# Changing a nanobody against a prevent-host-death protein

The target was the prevent-host-death protein from Amycolatopsis coloradensis.

Target sequence: MLRTTTWVRLNWGDFKELTEKQKHLVVISNRGRLVAAAMPPDQWKAMATARGIDLARLIRKGDSAVKQGLAEALRDAARGMATVSENVYGKYDTLVIAPVSILDDTVREDYARQAKRAYAEARGPAVWWSGFRRDGRPGCLSV

Starting nanobody, numbered sequentially along its chain: EVQLVESGGGVVQPGGSLRLSCVASRISYSISFMAWYRQTPGNQRDWLATISSKGITSYADSVKGRFTVSRDNAKNTVYLQMNSLRPEDTALYYCRDLQRGYWGQGTLVTVSS

Predicted starting complex, target first:
């Protein structure tokens, strides 16, 4: 599923529910561009192993540090570094924020189109009102 | 919208075998990182096995050595071969596209004498 960086920051509890409890892979976008993929640690390990990614190349942080430093984790993902979030009390991994290169090419391209479309729909009507209806459907304003 | 359709569920005796299939309904959609899950009433869905687009597999300890996941990319299909079935394997079985988040509707497996 696709979520923005703003949504993840404002809805951290729901984001953790999606990834930790419901075992979703969440693709994160910012301004219509993919910036990271967040997933359960076991799913990341399976995907990374299948791609021959060195599992020792990880940034490890506590859950609170990842939440407070989400922008840093996303920048690290953009430069090819995965961040593992851990529960420091139980010493177990809860989440991985990884580069989008973990995704299969066709999947990444599909998400990239979705992110661009969603961003354009959120920003576009005031600048591009020629031929669009108020409900976002193509059409003539004079109809 | 892409649909994942599981099939091959049924009733078998303990020690028996079944082969489940999961096919994607849309020809323009290629299956990617695929997984099998199962669910019993009142419980969360349990992960069983994962297969990458290149055929690399992983298994939960509870099914390792008894279950085998495979794929046929030409048929856009993933399989779960289940051997040495036990009554505790009775569940609704789901396939999933891990990277897209799609679920199938499930196929019922009942292991009973």
């Amino acid at each position: 599923m696709l979520r923005t960086t703003t949504w993840v920051r404002l809805n951290w509890g729901d984001f953790k529910e999606l990834t930790e409890k419901q075992k979703h892979l969440v693709v994160i976008s910012n301004r219509g561009r993919l910036v990271a993929a967040a997933m359960p640690p076991d799913q990341w390990k399976a995907m990374a192993t299948a791609r021959g990614i060195d599992l020792a190349r990880l940034i490890r942080k506590g859950d609170s540090a990842v939440k407070q430093g989400l922008a840093e984790a996303l920048r690290d993902a953009a430069r090819g570094m995965a961040t593992v979030s851990e529960n420091v009390y139980g010493k177990y991994d809860t989440l991985v924020i990884a580069p989008v290169s973990i995704l299969d090419d066709t999947v990444r391209e599909d998400y990239a189109r979705q992110a661009k479309r969603a961003y354009a729909e959120a920003r576009g009507p005031a600048v591009w009102w020629s031929g669009f209806r108020r409900d976002g459907r193509p059409g003539c304003l004079s109809v | 919208e892409v649909q994942l359709v599981e099939s091959g569920g049924g009733v078998v005796q303990p020690g028996g075998s079944l082969r489940l299939s999961c096919v994607a309904s849309r020809i323009s959609y290629s299956i990617s990182f695929m997984a099998w899950y199962r669910q019993t009433p009142g419980n969360q869905r349990d992960w069983l096995a994962t297969i990458s687009s290149k055929g690399i597999t992983s298994y939960a300890d509870s099914v390792k050595g008894r279950f085998t996941v495979s794929r046929d990319n030409a048929k856009n299909t993933v399989y779960l071969q289940m051997n040495s079935l036990r009554p505790e394997d009775t569940a609704l079985y789901y396939c999933r596209d891990l990277q897209r988040g799609y679920w199938g509707q499930g196929t019922l497996v009942t292991v009973s004498s």

All structures and shifts in binding described here were computed, not measured.

1. The first design combined S32D in CDR1, S53D in CDR2 and Q99F in CDR3, and scored far below the starting nanobody. Binder Q99 had rested against target M47, L103 and V107 and hydrogen-bonded to the backbone of I102 and D104, bonds that a phenylalanine side chain cannot make. Both serines had grazed target D104, so aspartates there may have been repelled. The new complex could not be modelled reliably, which left these explanations untested.

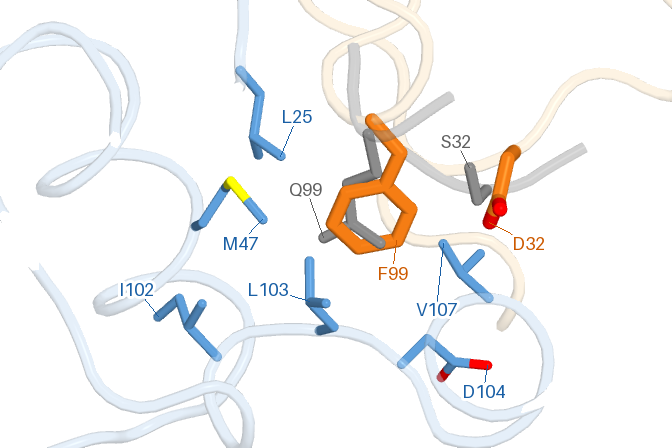
Q99F and S32D near target M47, I102, D104 and V107, with old side chains in gray, new ones in orange and target residues in blue. In every panel, a dashed line is a polar contact in that particular model; the description keeps to bonds found in a majority of the models.

2. S53W with R96W came out about level with the starting nanobody in the prediction. Binder W53 only brushed target D104, as the serine had. At binder position 96, hydrogen bonds to target H24 and the K23 backbone gave way to packing against the same residues. Binder Y37, W47 and T50 also gained contacts with target K23, D42 and A46, respectively. The added packing may have offset the lost bonds. Neither change was kept.

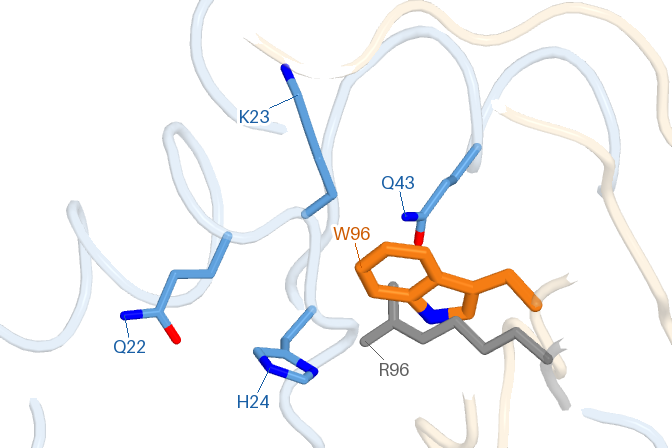
R96W beside target K23, H24 and Q43.

3. Together, F33W, I56V and R100P were predicted to diminish binding sharply. Binder F33 had lain against A46, M47 and A50 on a target helix, and binder I56 against A50. Binder R100 had touched target V107 and formed a salt bridge with D110. Proline removes that charge and constrains the backbone, which could have distorted CDR3, but there was no dependable model of the complex to show which change did the harm.

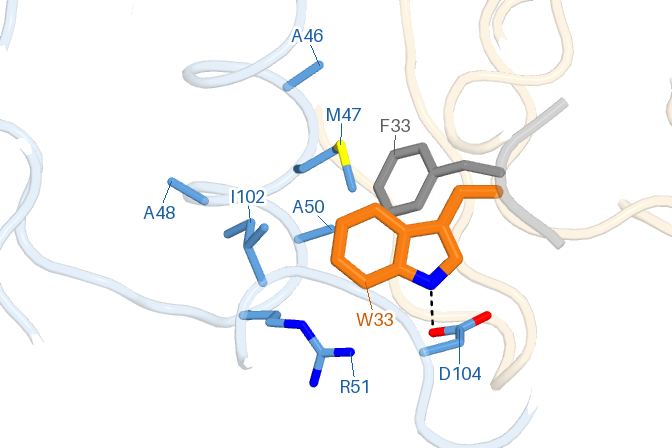
F33W beside target A46, M47, A50 and R51.

4. The pair S32I and S52R fell far behind the starting nanobody in the prediction. Both serines had made only glancing contact, binder S32 with target D104 and V107, and binder S52 with target A50. Branched isoleucine may have crowded the interface, or arginine may have brought a positive charge too near target R51. The nanobody's placement was too uncertain to support either idea.

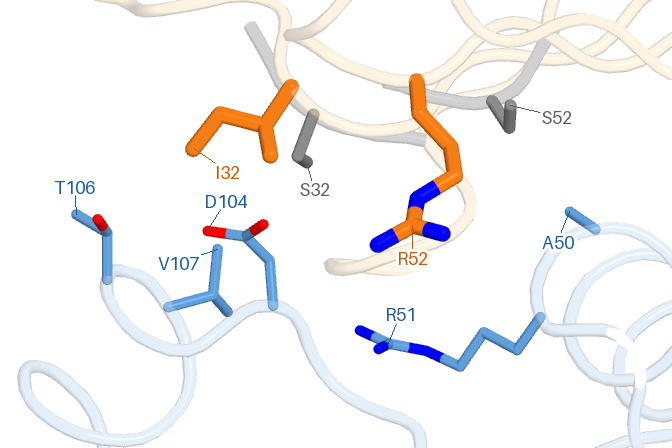
S32I and S52R with target A50, R51, D104 and V107.

5. S52H, S53R and G101N were jointly predicted to boost binding, and this became the best design so far. Binder G101 had lacked any stable contact, whereas N101 lay against target H24 and L25 and hydrogen-bonded to the L25 backbone. A short amide is well suited to pairing with exposed loop backbone. Binder H52 packed against target A50, which the serine had only grazed, while R53 found no lasting partner in this model. Elsewhere, binder S32 gained a hydrogen bond to target D104, binder R96 traded its bond to target H24 for one to Q43, and binder T50 took over from F33 against target A46. No single change could be credited, and all three were carried forward.

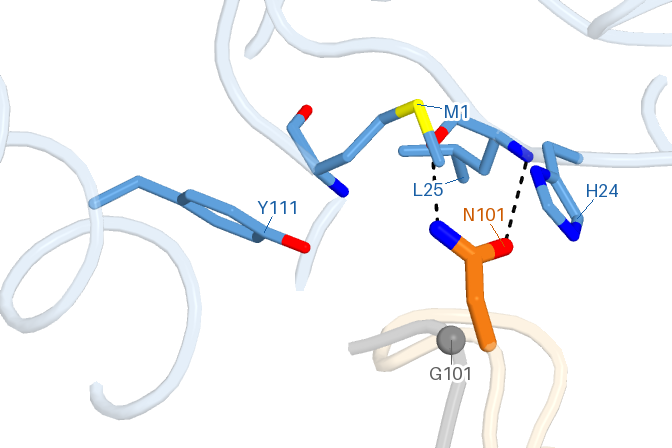
G101N among target M1, H24, L25 and Y111.

6. A design carrying T50V, L98E and N101K scored far below the best design so far. Binder T50 had touched target A46, binder L98 had met target Q43 through packing and a backbone hydrogen bond, and binder N101 had held the target loop at H24 and L25. Partly burying two new charges could have been costly, although no trustworthy bound structure emerged to show it.

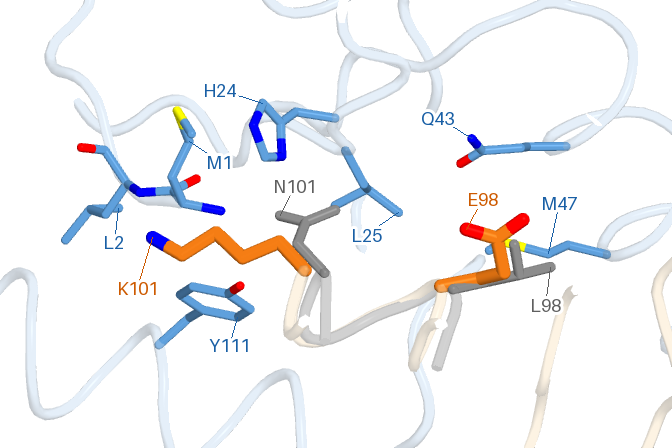
N101K and L98E near target H24, L25, Q43 and M47.

7. With F33I, L98I and R100Y, the nanobody came out behind design 5 in the prediction. The ring of binder F33 had spanned target M47, A50 and R51, but isoleucine reached only M47. Binder I98 touched target Q43 and M47 without the earlier backbone hydrogen bond. Binder Y100 stayed on target V107 and replaced the D110 salt bridge with a hydrogen bond. The bonds from binder S32 to target D104 and from binder R96 to target Q43 also disappeared. Reduced coverage of the helix was thus one plausible cause among several.

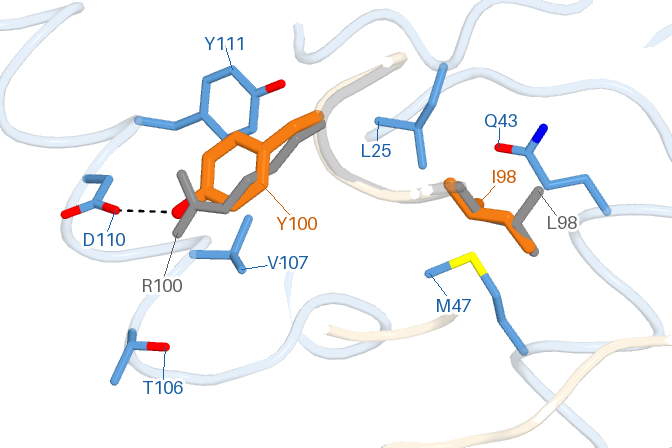
R100Y and L98I with target Q43, M47, V107 and D110.

8. S58V, made alone, scored above design 5 and was carried forward. The binder's serine had scarcely reached target A46, while valine settled against both A46 and T49. Alanine and threonine present methyl groups along this helix, so the gain probably came from giving them a compact nonpolar partner.

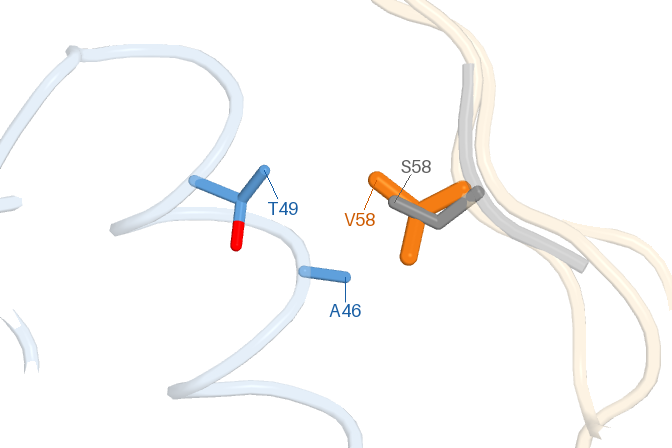
S58V next to target A46 and T49.

9. L98H left predicted binding about the same as in design 8 and was not kept. The binder's histidine still lay against target Q43, though the backbone hydrogen bond to that residue was gone. The position appeared to tolerate a more polar side chain of similar bulk without profiting from it.

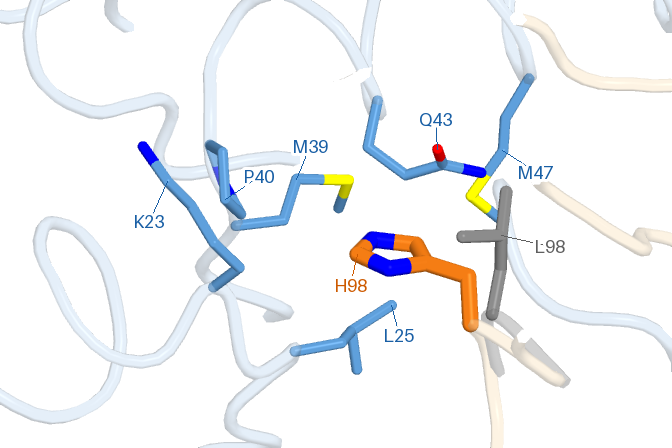
L98H near target L25, Q43 and M47.

10. On its own, R100Y scored roughly level with design 8, which remained the best design so far. The binder's tyrosine retained the contact with target V107, added one with Y111, and made a hydrogen bond to D110 where arginine had made a salt bridge. Extra aromatic packing seemed to balance the lost charge pairing. This also suggested that design 7 had suffered mainly from its other changes.

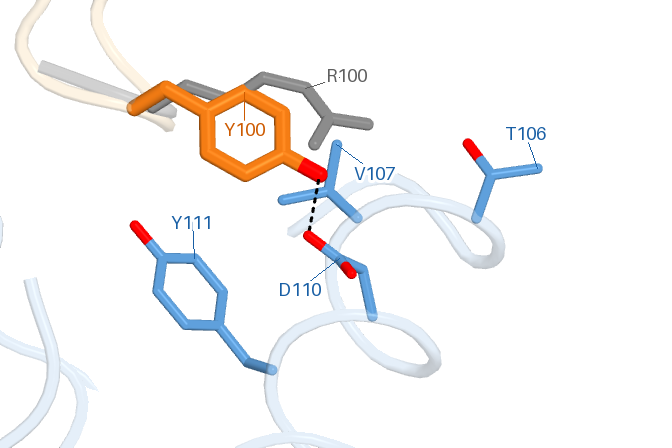
R100Y beside target V107, D110 and Y111.

11. The single change Q99L was predicted to diminish binding relative to design 8. Binder L99 preserved the packing against target M47, L103 and V107, along with the hydrogen bond from its own backbone to target Y111. However, it lost every contact with target D104, including hydrogen bonds to both backbone and side chain. A new contact between binder W47 and target A46 did not make up the difference. Despite its greasy surroundings, this site appeared to need glutamine's polar tip.

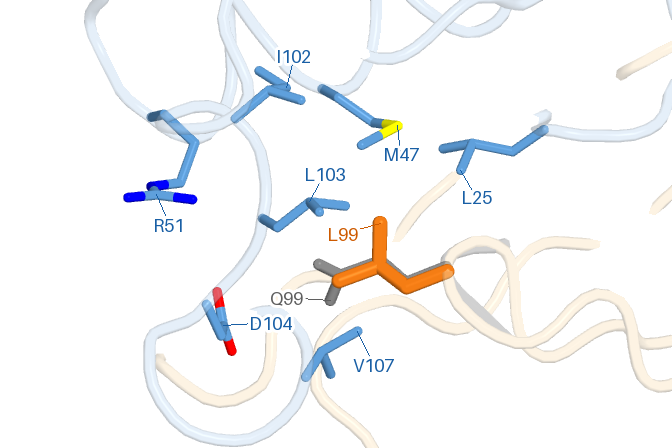
Q99L among target M47, L103, D104 and V107.

12. Reversing a charge with R96E put the design behind the best design so far in the prediction. Binder R96 had hydrogen-bonded to target Q43 and the K23 backbone, whereas glutamate merely skimmed target H24. The nanobody also shifted: its F33 left target A50 and R51 for A46, its Q44 left target K21 for E17, and its W47 met target K23. Glutamate cannot donate hydrogen bonds as arginine does, and it lacks the broad surface that may have let tryptophan compensate in design 2.

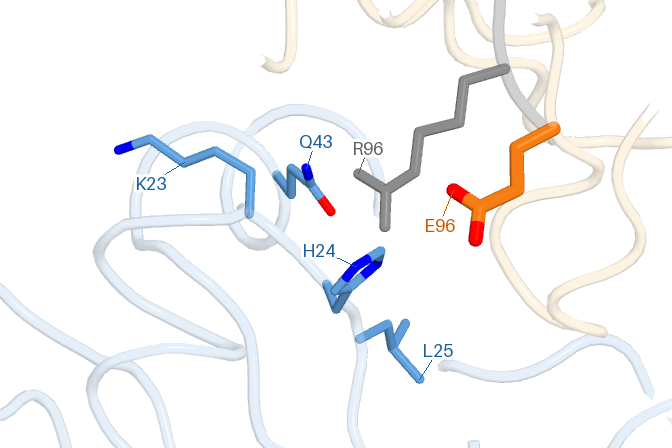
R96E with target K23, H24 and Q43.

13. F33W combined with Q99V scored far below design 8. Binder W33 covered the same target residues as phenylalanine had. The shorter V99 kept target L103, V107 and Y111 but lost M47 and all contact with D104. Binder S32 also lost its bond to target D104, and binder Y37 and Q44 lost packing against target K23 and K21, although binder W47, H52 and R96 gained contacts. In light of design 11, losing glutamine probably contributed, but the bulkier ring could have added to the cost.

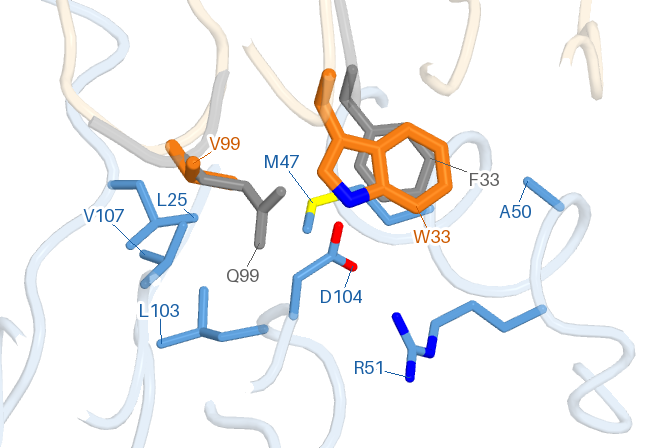
Q99V and F33W near target M47, A50, R51, L103 and D104.

14. The set F33L, R53I and V58G was predicted to diminish binding greatly compared with design 8. Like isoleucine before it, binder L33 reached only target M47. Binder R53, which formed a salt bridge with target D104 in the model of design 8, gave way to an isoleucine with no stable partner. Glycine at binder position 58 gave up the packing against target A46 and T49. Each change removed contacts, and the losses probably accumulated.

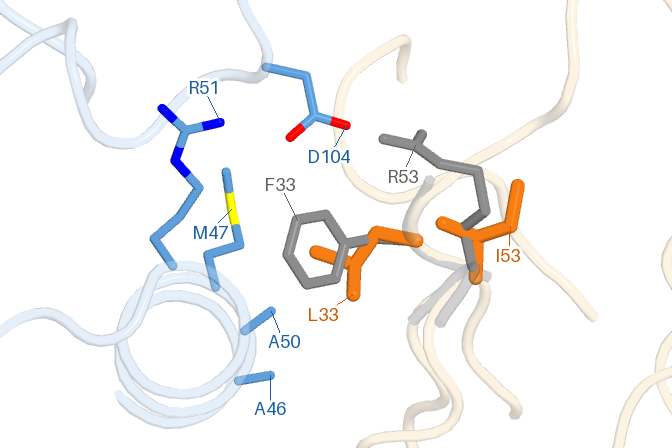
F33L and R53I with target M47, A50, R51 and D104.

15. R96K with R100Y came out ahead of design 8 in the prediction, and both changes were kept. Binder K96 hydrogen-bonded to target Q43 and the K23 backbone, just as arginine had. Binder Y100 again lay against target V107 and Y111 and bonded to D110. Because R100Y alone had made little difference, the gain appeared to depend on lysine, either by itself or together with tyrosine. Its unchanged contacts did not explain why.

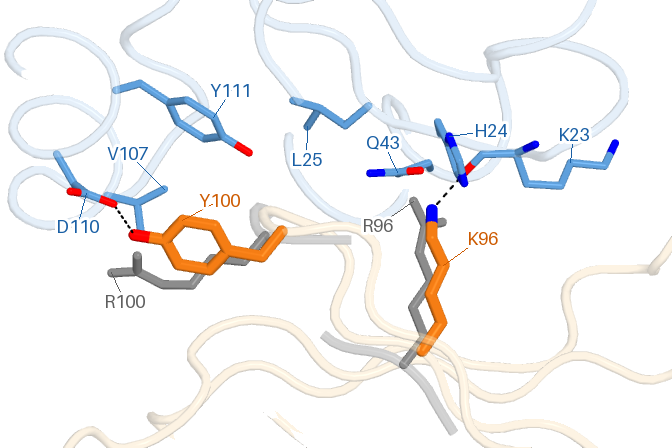
R100Y and R96K near target K23, Q43, V107, D110 and Y111.

Design 15 was the best overall. It carried S52H, S53R, S58V, R96K, R100Y and G101N, had a confidently modelled interface, and scored far above the starting nanobody.

Final sequence: EVQLVESGGGVVQPGGSLRLSCVASRISYSISFMAWYRQTPGNQRDWLATIHRKGITVYADSVKGRFTVSRDNAKNTVYLQMNSLRPEDTALYYCKDLQYNYWGQGTLVTVSS

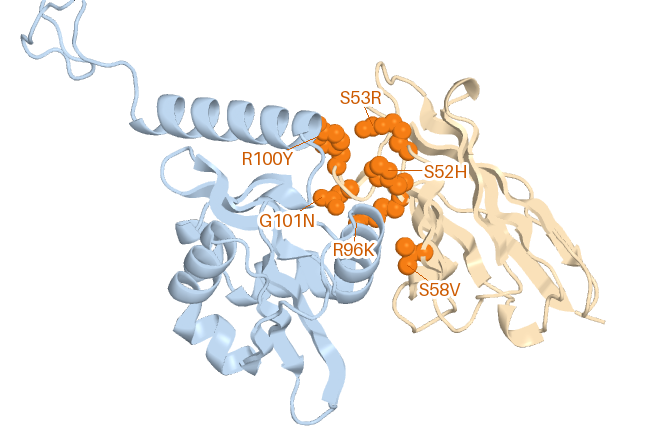
The whole final complex, with the target in pale blue, the binder in pale orange and side chains that differ from the start as orange spheres.

The predictions favored a CDR3 that combined packing with well-placed hydrogen bonds. Glutamine at binder position 99 reached target D104 from among M47, L103 and V107. Lysine at 96 bonded to target K23 and Q43, and asparagine at 101 to the target's L25 backbone. There was more freedom at 98, where leucine or histidine could meet target Q43, and at 100, where arginine or tyrosine could engage target V107 and D110.

Along the target helix from A46 to R51, the favored binder offered a largely nonpolar surface: phenylalanine at 33 and valine at 58, supported by T50, H52 and I56. Its framework residues Y37, Q44 and W103 met target K23, and W47 met target D42 and A46. The predictions argued most directly against an acid at binder position 96 and a nonpolar replacement at 99. Resizing F33, replacing S32, or introducing proline at 100 or charges at 98 and 101 also looked unfavorable, though these were only tried alongside other changes.